Interviewer: Part of this site is greasy and part is strongly charged, with acidic side chains close to a basic one. How does one small binding surface satisfy both? The target is a recombinase family protein from Brevibacillus, possibly just one domain of it, and the binder is a nanobody. Here are the starting sequences, both numbered straight along the chain.

Target: MKMIGVYSRTATKDEEAIKLQKEKCLMLIEKGRKVIFFTDNGVSGLENDRDGIAAMFEVARHNALERVIAVEPSRFSRDTNELSRIESDLRKYGVIIQYADTSTSDTVLLH

Starting nanobody: DVQLVESGGGLVQPGGSLRLSCAASESIVSKYSMAWYRQGPGEQRELVAVIFDNDFIYYADSVKGRFTISRDNAKNMVYLLMSNLRPEDTAVYYCNRLGRGPWGQGTQVTVSS

Structure prediction before any mutation:
């Protein structure tokens, strides 16, 4: 059974903000699913070389993720071109993208 | 910076077993997701198993039920116990921080009758 990924990121180290992001995303996951957390704590959304996002893509390209959830799109990147590339690459690997933030959840952010 | 050294490979008959070891030069095994990959002749490197930083484990379908990944954080070691080996498991096996950083030389596993 494929795993469900949760991606969290903060620009400055903040364990409580990471925890809150994880909690929000977990609310979208049905009980009994295998969840893996990919975390970049204290990493700029403009940084290209991030351990958490690299792990996420590595698992995705090996067909191990059903979907990935973040609280909102800027967790992946604050660069709109990089965000579009990330979303496109995830979809190419067959990974469904979800955003947990209710202010953005009504919008399908397909770019 | 950090070196990962694979060992434990060898020649084994089909149905046999081997345990691969991965020694880290620094205390990284407890901090990061660690993985085993393999690359057969003329093939691309393939992900075999992952032990995530929260101890969740993933196996590729081709090895599920036959291989066991584990780690010893105190010794900075990652292991891959391979059972019921098949000729298609013949490859150079690599330990890596889930695709990050430089790759080691690997350890050769040859499964042949």
């Amino acid at each position: 059974m494929k795993m469900i990924g949760v991606y969290s990121r903060t620009a400055t180290k903040d364990e409580e903000a990471i925890k809150l992001q994880k909690e929000k995303c977990l609310m979208l996951i049905e009980k009994g699913r295998k969840v893996i957390f990919f975390t970049d704590n204290g990493v700029s959304g403009l940084e290209n070389d991030r351990d958490g996002i690299a792990a996420m893509f590595e698992v995705a390209r090996h067909n191990a993720l059903e979907r990935v959830i973040a609280v909102e799109p800027s967790r992946f990147s604050r660069d709109t071109n990089e965000l579009s590339r990330i979303e496109s690459d995830l979809r190419k690997y067959g990974v469904i993208i979800q955003y947990a933030d209710t202010s953005t959840s009504d919008t399908v952010l397909l770019h | 910076d950090v070196q990962l050294v694979e060992s434990g490979g060898g020649l084994v008959q089909p149905g046999g077993s081997l345990r691969l070891s991965c020694a880290a030069s620094e205390s990284i095994v407890s901090k990061y997701s660690m993985a085993w990959y393999r690359q057969g002749p003329g093939e691309q490197r393939e992900l075999v198993a992952v032990i995530f930083d929260n101890d969740f484990i993933y196996y590729a379908d081709s090895v599920k039920g036959r291989f066991t990944i584990s780690r010893d954080n105190a010794k900075n070691m990652v292991y891959l116990l391979m059972s019921n080996l098949r000729p298609e498991d013949t490859a150079v096996y690599y330990c890596n921080r889930l695709g990050r950083g430089p790759w080691g030389q690997g350890t050769q596993v040859t499964v042949s009758s």

Designer: Everything here is computed, structures and outcomes alike: a model scores each interface, and nobody has measured whether any of these designs binds. On the target, M3, I36 and V59 form a greasy patch, D49, D51 and E58 supply negative charge, and K34 is positive. In the starting model, the nanobody's F52, F56 and Y58 in CDR2 cover the greasy side, while R97, L98 and R100 in CDR3 face the acids and the nearby alanines.

Interviewer: Start with CDR3, then. What does R to L at position 100 do?

Designer: The modelled interface deteriorates badly, so the starting design remains the current lead. R100 forms salt bridges with the target's D49 and D51 and rests against A54. Leucine has no charge to offer those acids, which probably explains the loss. The model finds no reliable placement for this mutant, so its new contacts can't be read.

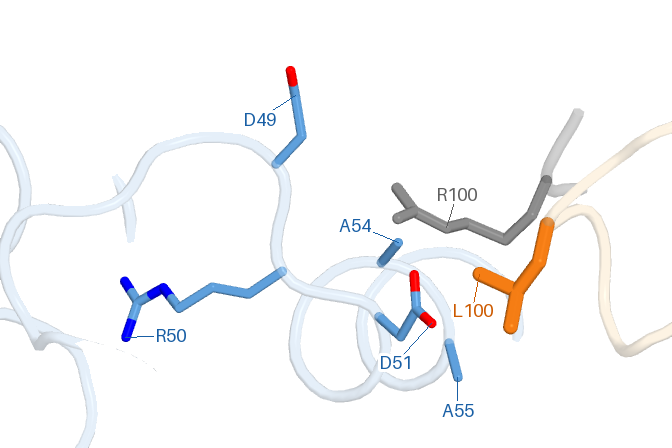
R to L at position 100, with the old side chain gray, the new one orange and the target's D49, R50, D51, A54 and A55 blue. The close-ups each come from a single predicted structure, whose polar contacts are dashed; the text goes by what most predictions agree on, which may be fewer bonds.

Interviewer: And Y to N at position 32, in CDR1?

Designer: That mutant is far worse in the model, and the mutation is dropped. Y32 makes only slight contact with the target's D51, and N32 can't be placed dependably. Losing the aromatic ring may matter, but so small a contact doesn't account for so large a drop.

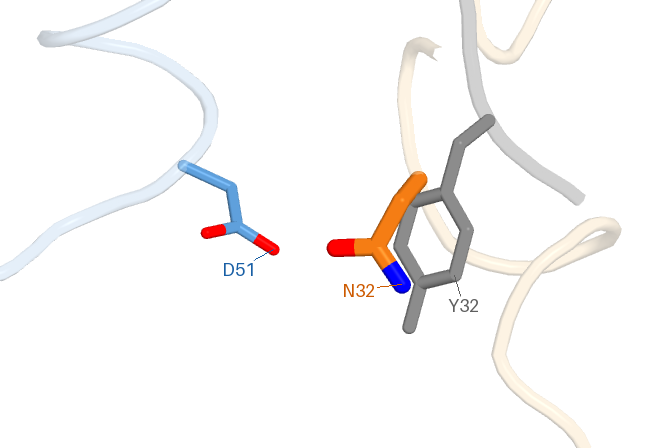
Y to N at position 32, shown with the target's D51.

Interviewer: Back to position 100, with the charge kept this time: R to K.

Designer: The modelled interface deteriorates, though less severely than with leucine, and arginine stays. K100 keeps both salt bridges, to D49 and D51, and still lies against D51, but its contact with A54 is gone. Positive charge seems necessary here without being sufficient; arginine's larger head group probably suits the spot better.

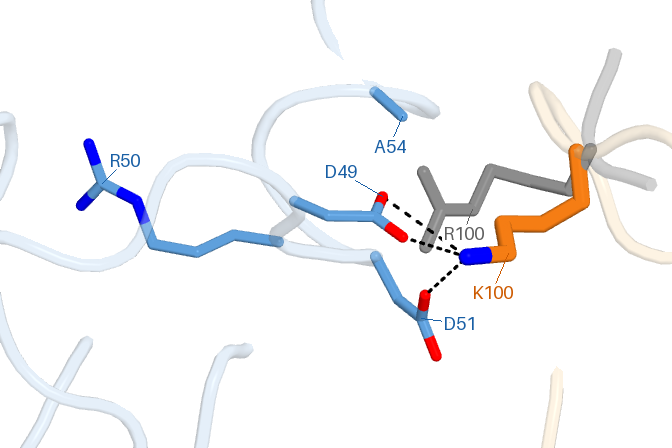
R to K at position 100, shown with the target's D49, R50, D51 and A54.

Interviewer: What about an aromatic there, R to Y at position 100?

Designer: A large deterioration in the modelled interface, so the current lead is still the starting design. Tyrosine can form hydrogen bonds, but it lacks the positive charge that pairs with D49 and D51, the likeliest reason for the fall. Its own placement is unreliable.

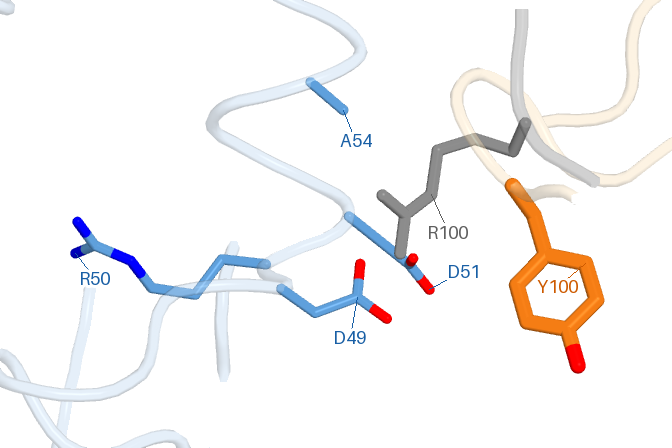
R to Y at position 100, shown with the target's D49, R50, D51 and A54.

Interviewer: Over to CDR2: Y to I at position 58.

Designer: Here too the modelled interface deteriorates sharply, and the mutation isn't kept. Y58 sits against the target's M3 and A64, both greasy. Isoleucine is greasy as well, so greasiness alone apparently isn't enough; the missing aromatic ring or hydroxyl may be what counts. The mutant has no trustworthy pose to settle it.

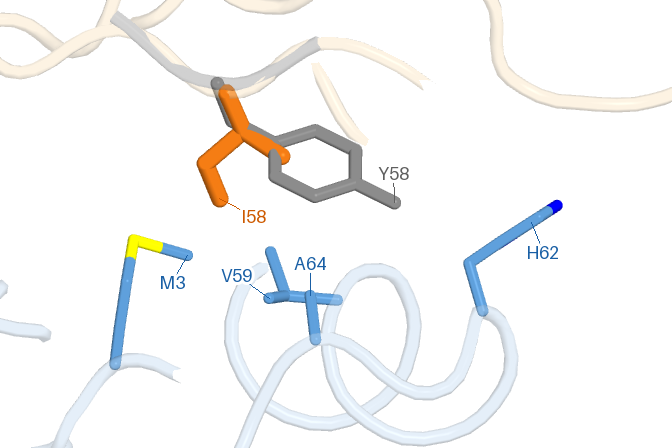
Y to I at position 58, the mutant laid onto the earlier design's pose, with the target's M3, V59, H62 and A64.

Interviewer: F to R at position 52, also in CDR2?

Designer: Far worse, as modelled, and phenylalanine stays. F52 nestles among the target's M3, I36 and V59. Arginine brings a charge to a patch with nothing charged to pair with, a plausible reason for the collapse. No dependable position emerges for R52.

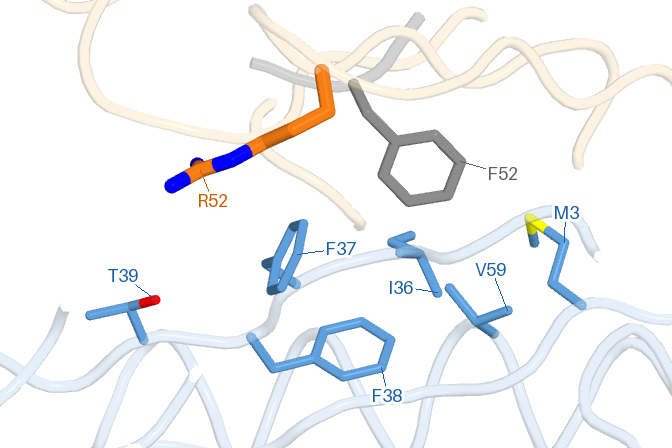
F to R at position 52, shown with the target's M3, I36, F37, F38, T39 and V59.

Interviewer: Another phenylalanine gets a charge next: F to E at position 56.

Designer: The modelled interface improves, and this mutant becomes the current lead. F56 lies against M3 and K34; E56 gives up M3, keeps K34 and adds I36. A negative side chain beside a lysine is a sensible match, although the model shows close contact rather than a salt bridge. Nearby, N54's side chain gains a hydrogen bond to the backbone of V35, and I57's backbone gains one to K34.

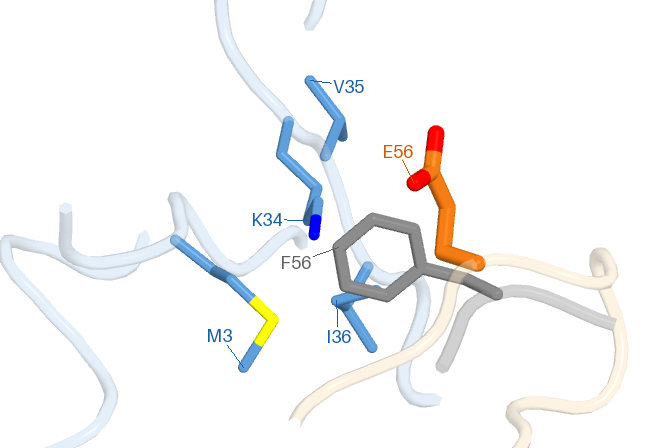
F to E at position 56, shown with the target's M3, K34, V35 and I36.

Interviewer: With E56 in place, what does Y to Q at position 32 do?

Designer: The modelled interface deteriorates, so tyrosine is retained. Oddly, Y32 has no steady contact in this lead, while Q32 brushes against D51. The contacts therefore don't explain the result. Like asparagine, glutamine removes the aromatic ring, which may be the common fault.

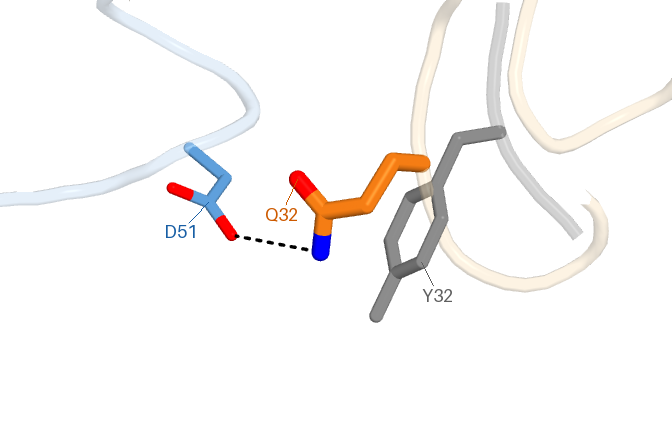
Y to Q at position 32, shown with the target's D51.

Interviewer: Now a gentler change at position 52, F to Y.

Designer: Gentle on paper, yet the modelled interface deteriorates greatly, and F52 stays. Tyrosine keeps the ring and adds a hydroxyl. Among M3, I36 and V59, that extra polar group is probably unwelcome, though the mutant's uncertain pose prevents a direct check.

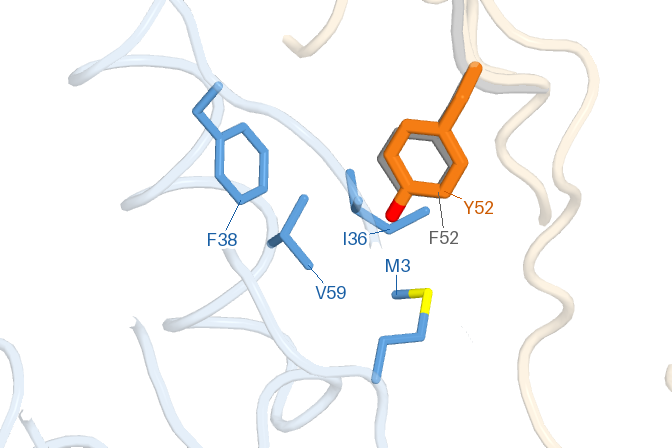
F to Y at position 52, the mutant laid onto the earlier design's pose, with the target's M3, I36, F38 and V59.

Interviewer: In CDR3, L to K at position 98. There is an acid nearby, after all.

Designer: There is, but the modelled interface becomes far worse, and the mutation is discarded. L98 touches both A55 and E58. Lysine could in principle pair with E58, but swapping a greasy side chain for a charged one probably sacrifices the fit against A55. Its placement, too, is unreliable.

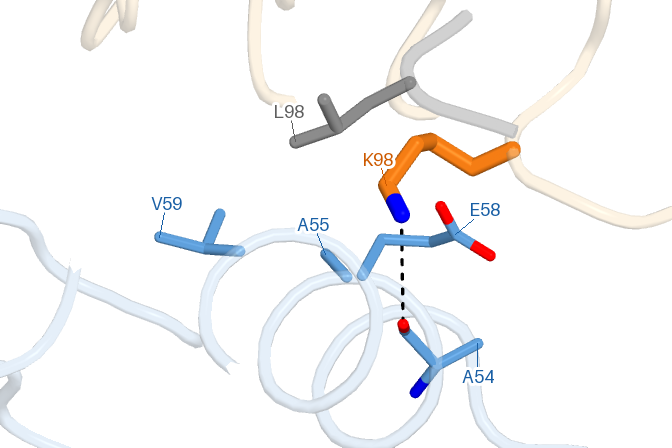
L to K at position 98, shown with the target's A54, A55, E58 and V59.

Interviewer: K to I at position 31, in CDR1?

Designer: The modelled interface improves, and I31 joins E56 in the current lead. Neither the lysine nor the isoleucine has a steady contact with the target. The one gain is elsewhere, where N54 now rests against F37. That doesn't clearly explain why this mutation helps.

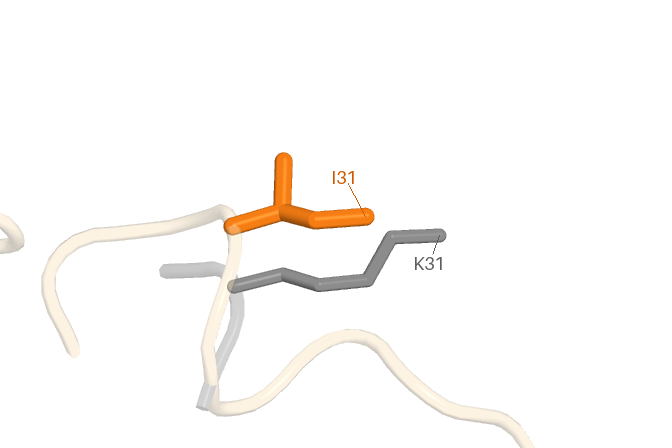
K to I at position 31, where no target residue is close enough to be drawn.

Interviewer: Then E to D at position 56, with the same charge on a shorter side chain.

Designer: The shorter acid costs a great deal: the modelled interface deteriorates heavily, and E56 stays. D56 still touches I36 but loses K34, probably because it is too short. Other contacts go as well: F52 with M3, and both N54 contacts, the hydrogen bond to V35's backbone and the packing against F37.

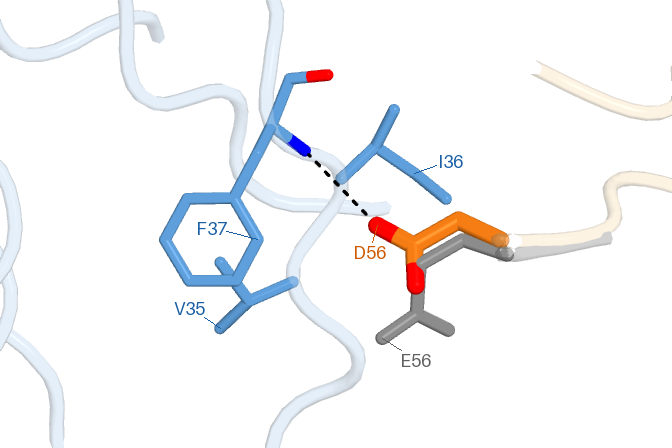
E to D at position 56, the old binder laid onto the new pose, with the target's V35, I36 and F37.

Interviewer: And the reverse swap, D to E at position 53?

Designer: The modelled interface improves, so E53 is carried forward with E56 and I31. D53 only grazes F37, whereas E53 packs against it and hydrogen-bonds to T39, through both that residue's side chain and its backbone. The longer side chain presumably provides the reach.

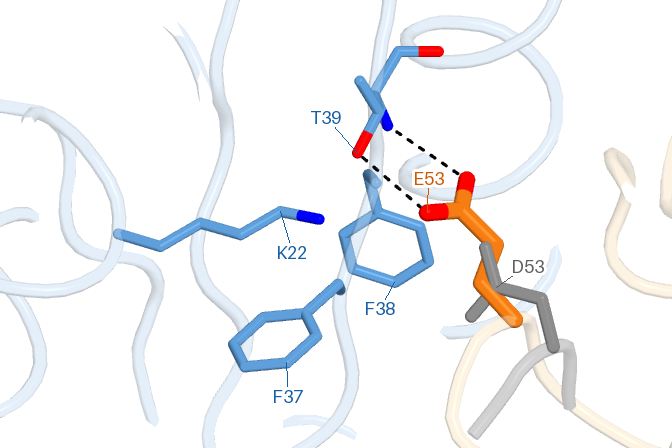
D to E at position 53, shown with the target's K22, F37, F38 and T39.

Interviewer: What about one more glutamate, I to E at position 57?

Designer: The modelled interface barely changes, and the current lead keeps isoleucine. The contact here is a hydrogen bond from the binder's own backbone to K34, and it survives the mutation. That fits a position where the side chain matters little.

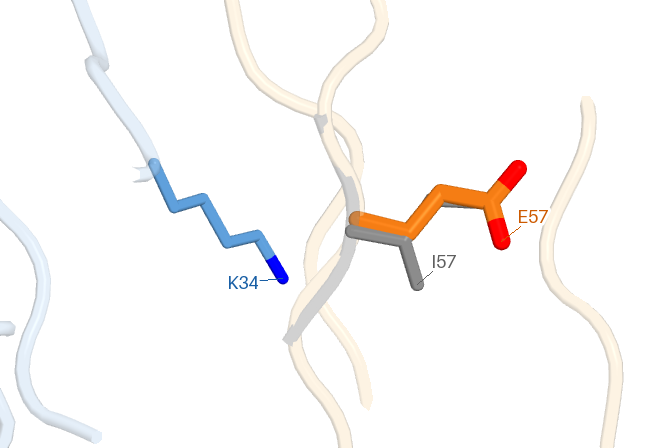
I to E at position 57, shown with the target's K34.

Interviewer: Return to position 53, with E to N.

Designer: Far worse: the modelled interface loses much of its predicted quality, and E53 remains. N53 drops F37 and T39 and turns to D51, with a hydrogen bond and close packing. The whole pose shifts. S33 gains hydrogen bonds to D51 and L47 gains contact with E58, but Y32 loses its hydrogen bond to D51, and F52 loses M3 and V59. Asparagine, shorter and uncharged, probably can't replace glutamate's hold on T39.

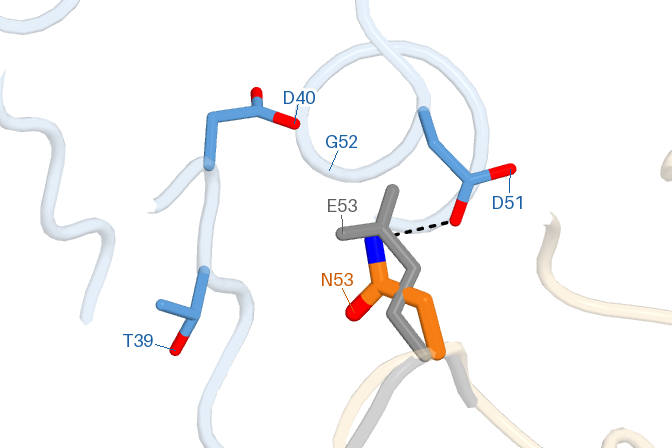
E to N at position 53, the old binder laid onto the new pose, with the target's T39, D40, D51 and G52.

Interviewer: And F to G at position 52?

Designer: The modelled interface deteriorates drastically, and phenylalanine is kept. G52 has no steady contact, leaving M3, I36 and V59 without their aromatic partner. New contacts appear, including a salt bridge from E53 to K22, E56 against V35 and L98 against V59, while E56 leaves I36. They evidently don't compensate for the lost bulk.

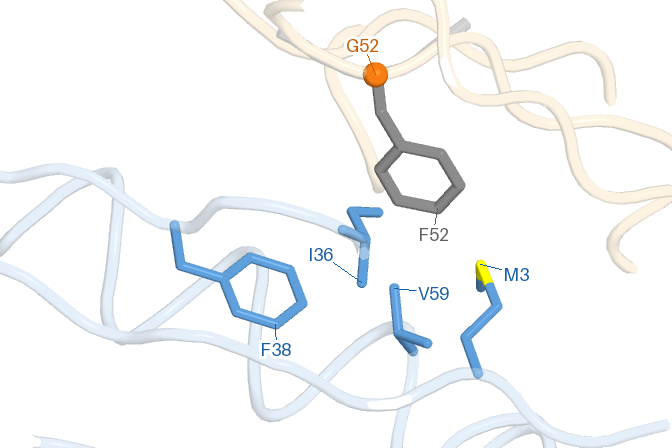
F to G at position 52, shown with the target's M3, I36, F38 and V59.

Interviewer: So which design leads overall?

Designer: The one with K to I at position 31, D to E at position 53 and F to E at position 56. Its modelled interface is far better than the starting design's.

Final nanobody: DVQLVESGGGLVQPGGSLRLSCAASESIVSIYSMAWYRQGPGEQRELVAVIFENDEIYYADSVKGRFTISRDNAKNMVYLLMSNLRPEDTAVYYCNRLGRGPWGQGTQVTVSS

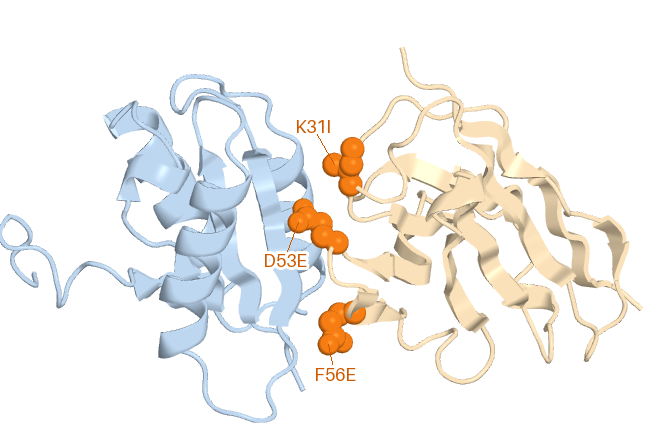
The whole final complex, target pale blue and binder pale orange, with the side chains that differ from the start as orange spheres.

Interviewer: What, then, does this target want from a binder?

Designer: The predictions favor matching each part of the surface separately. Position 52 should be phenylalanine, filling the patch of M3, I36 and V59; charge, an added hydroxyl and an empty space all fail there. Position 100 wants arginine facing D49 and D51: lysine is a weaker substitute, and uncharged side chains do much worse.

Glutamate is the best choice tried at 53, where it reaches F37 and T39, and at 56, beside K34. Aspartate is worse at both, so length matters as well as charge. Tyrosine is favored at 58 and leucine at 98, each on the evidence of a single replacement. Keep tyrosine at 32 too, though its contacts don't fully explain why.

Isoleucine at 31 helps for reasons that remain unclear, and 57 tolerates change, at least to glutamate. R97 with D51, Y37 with E58 and L47 with H62 also support the modelled interface, but none of those three was mutated, so their importance is untested. Above all, avoid putting polar or charged groups into the greasy patch, or removing the positive charge that faces the acids.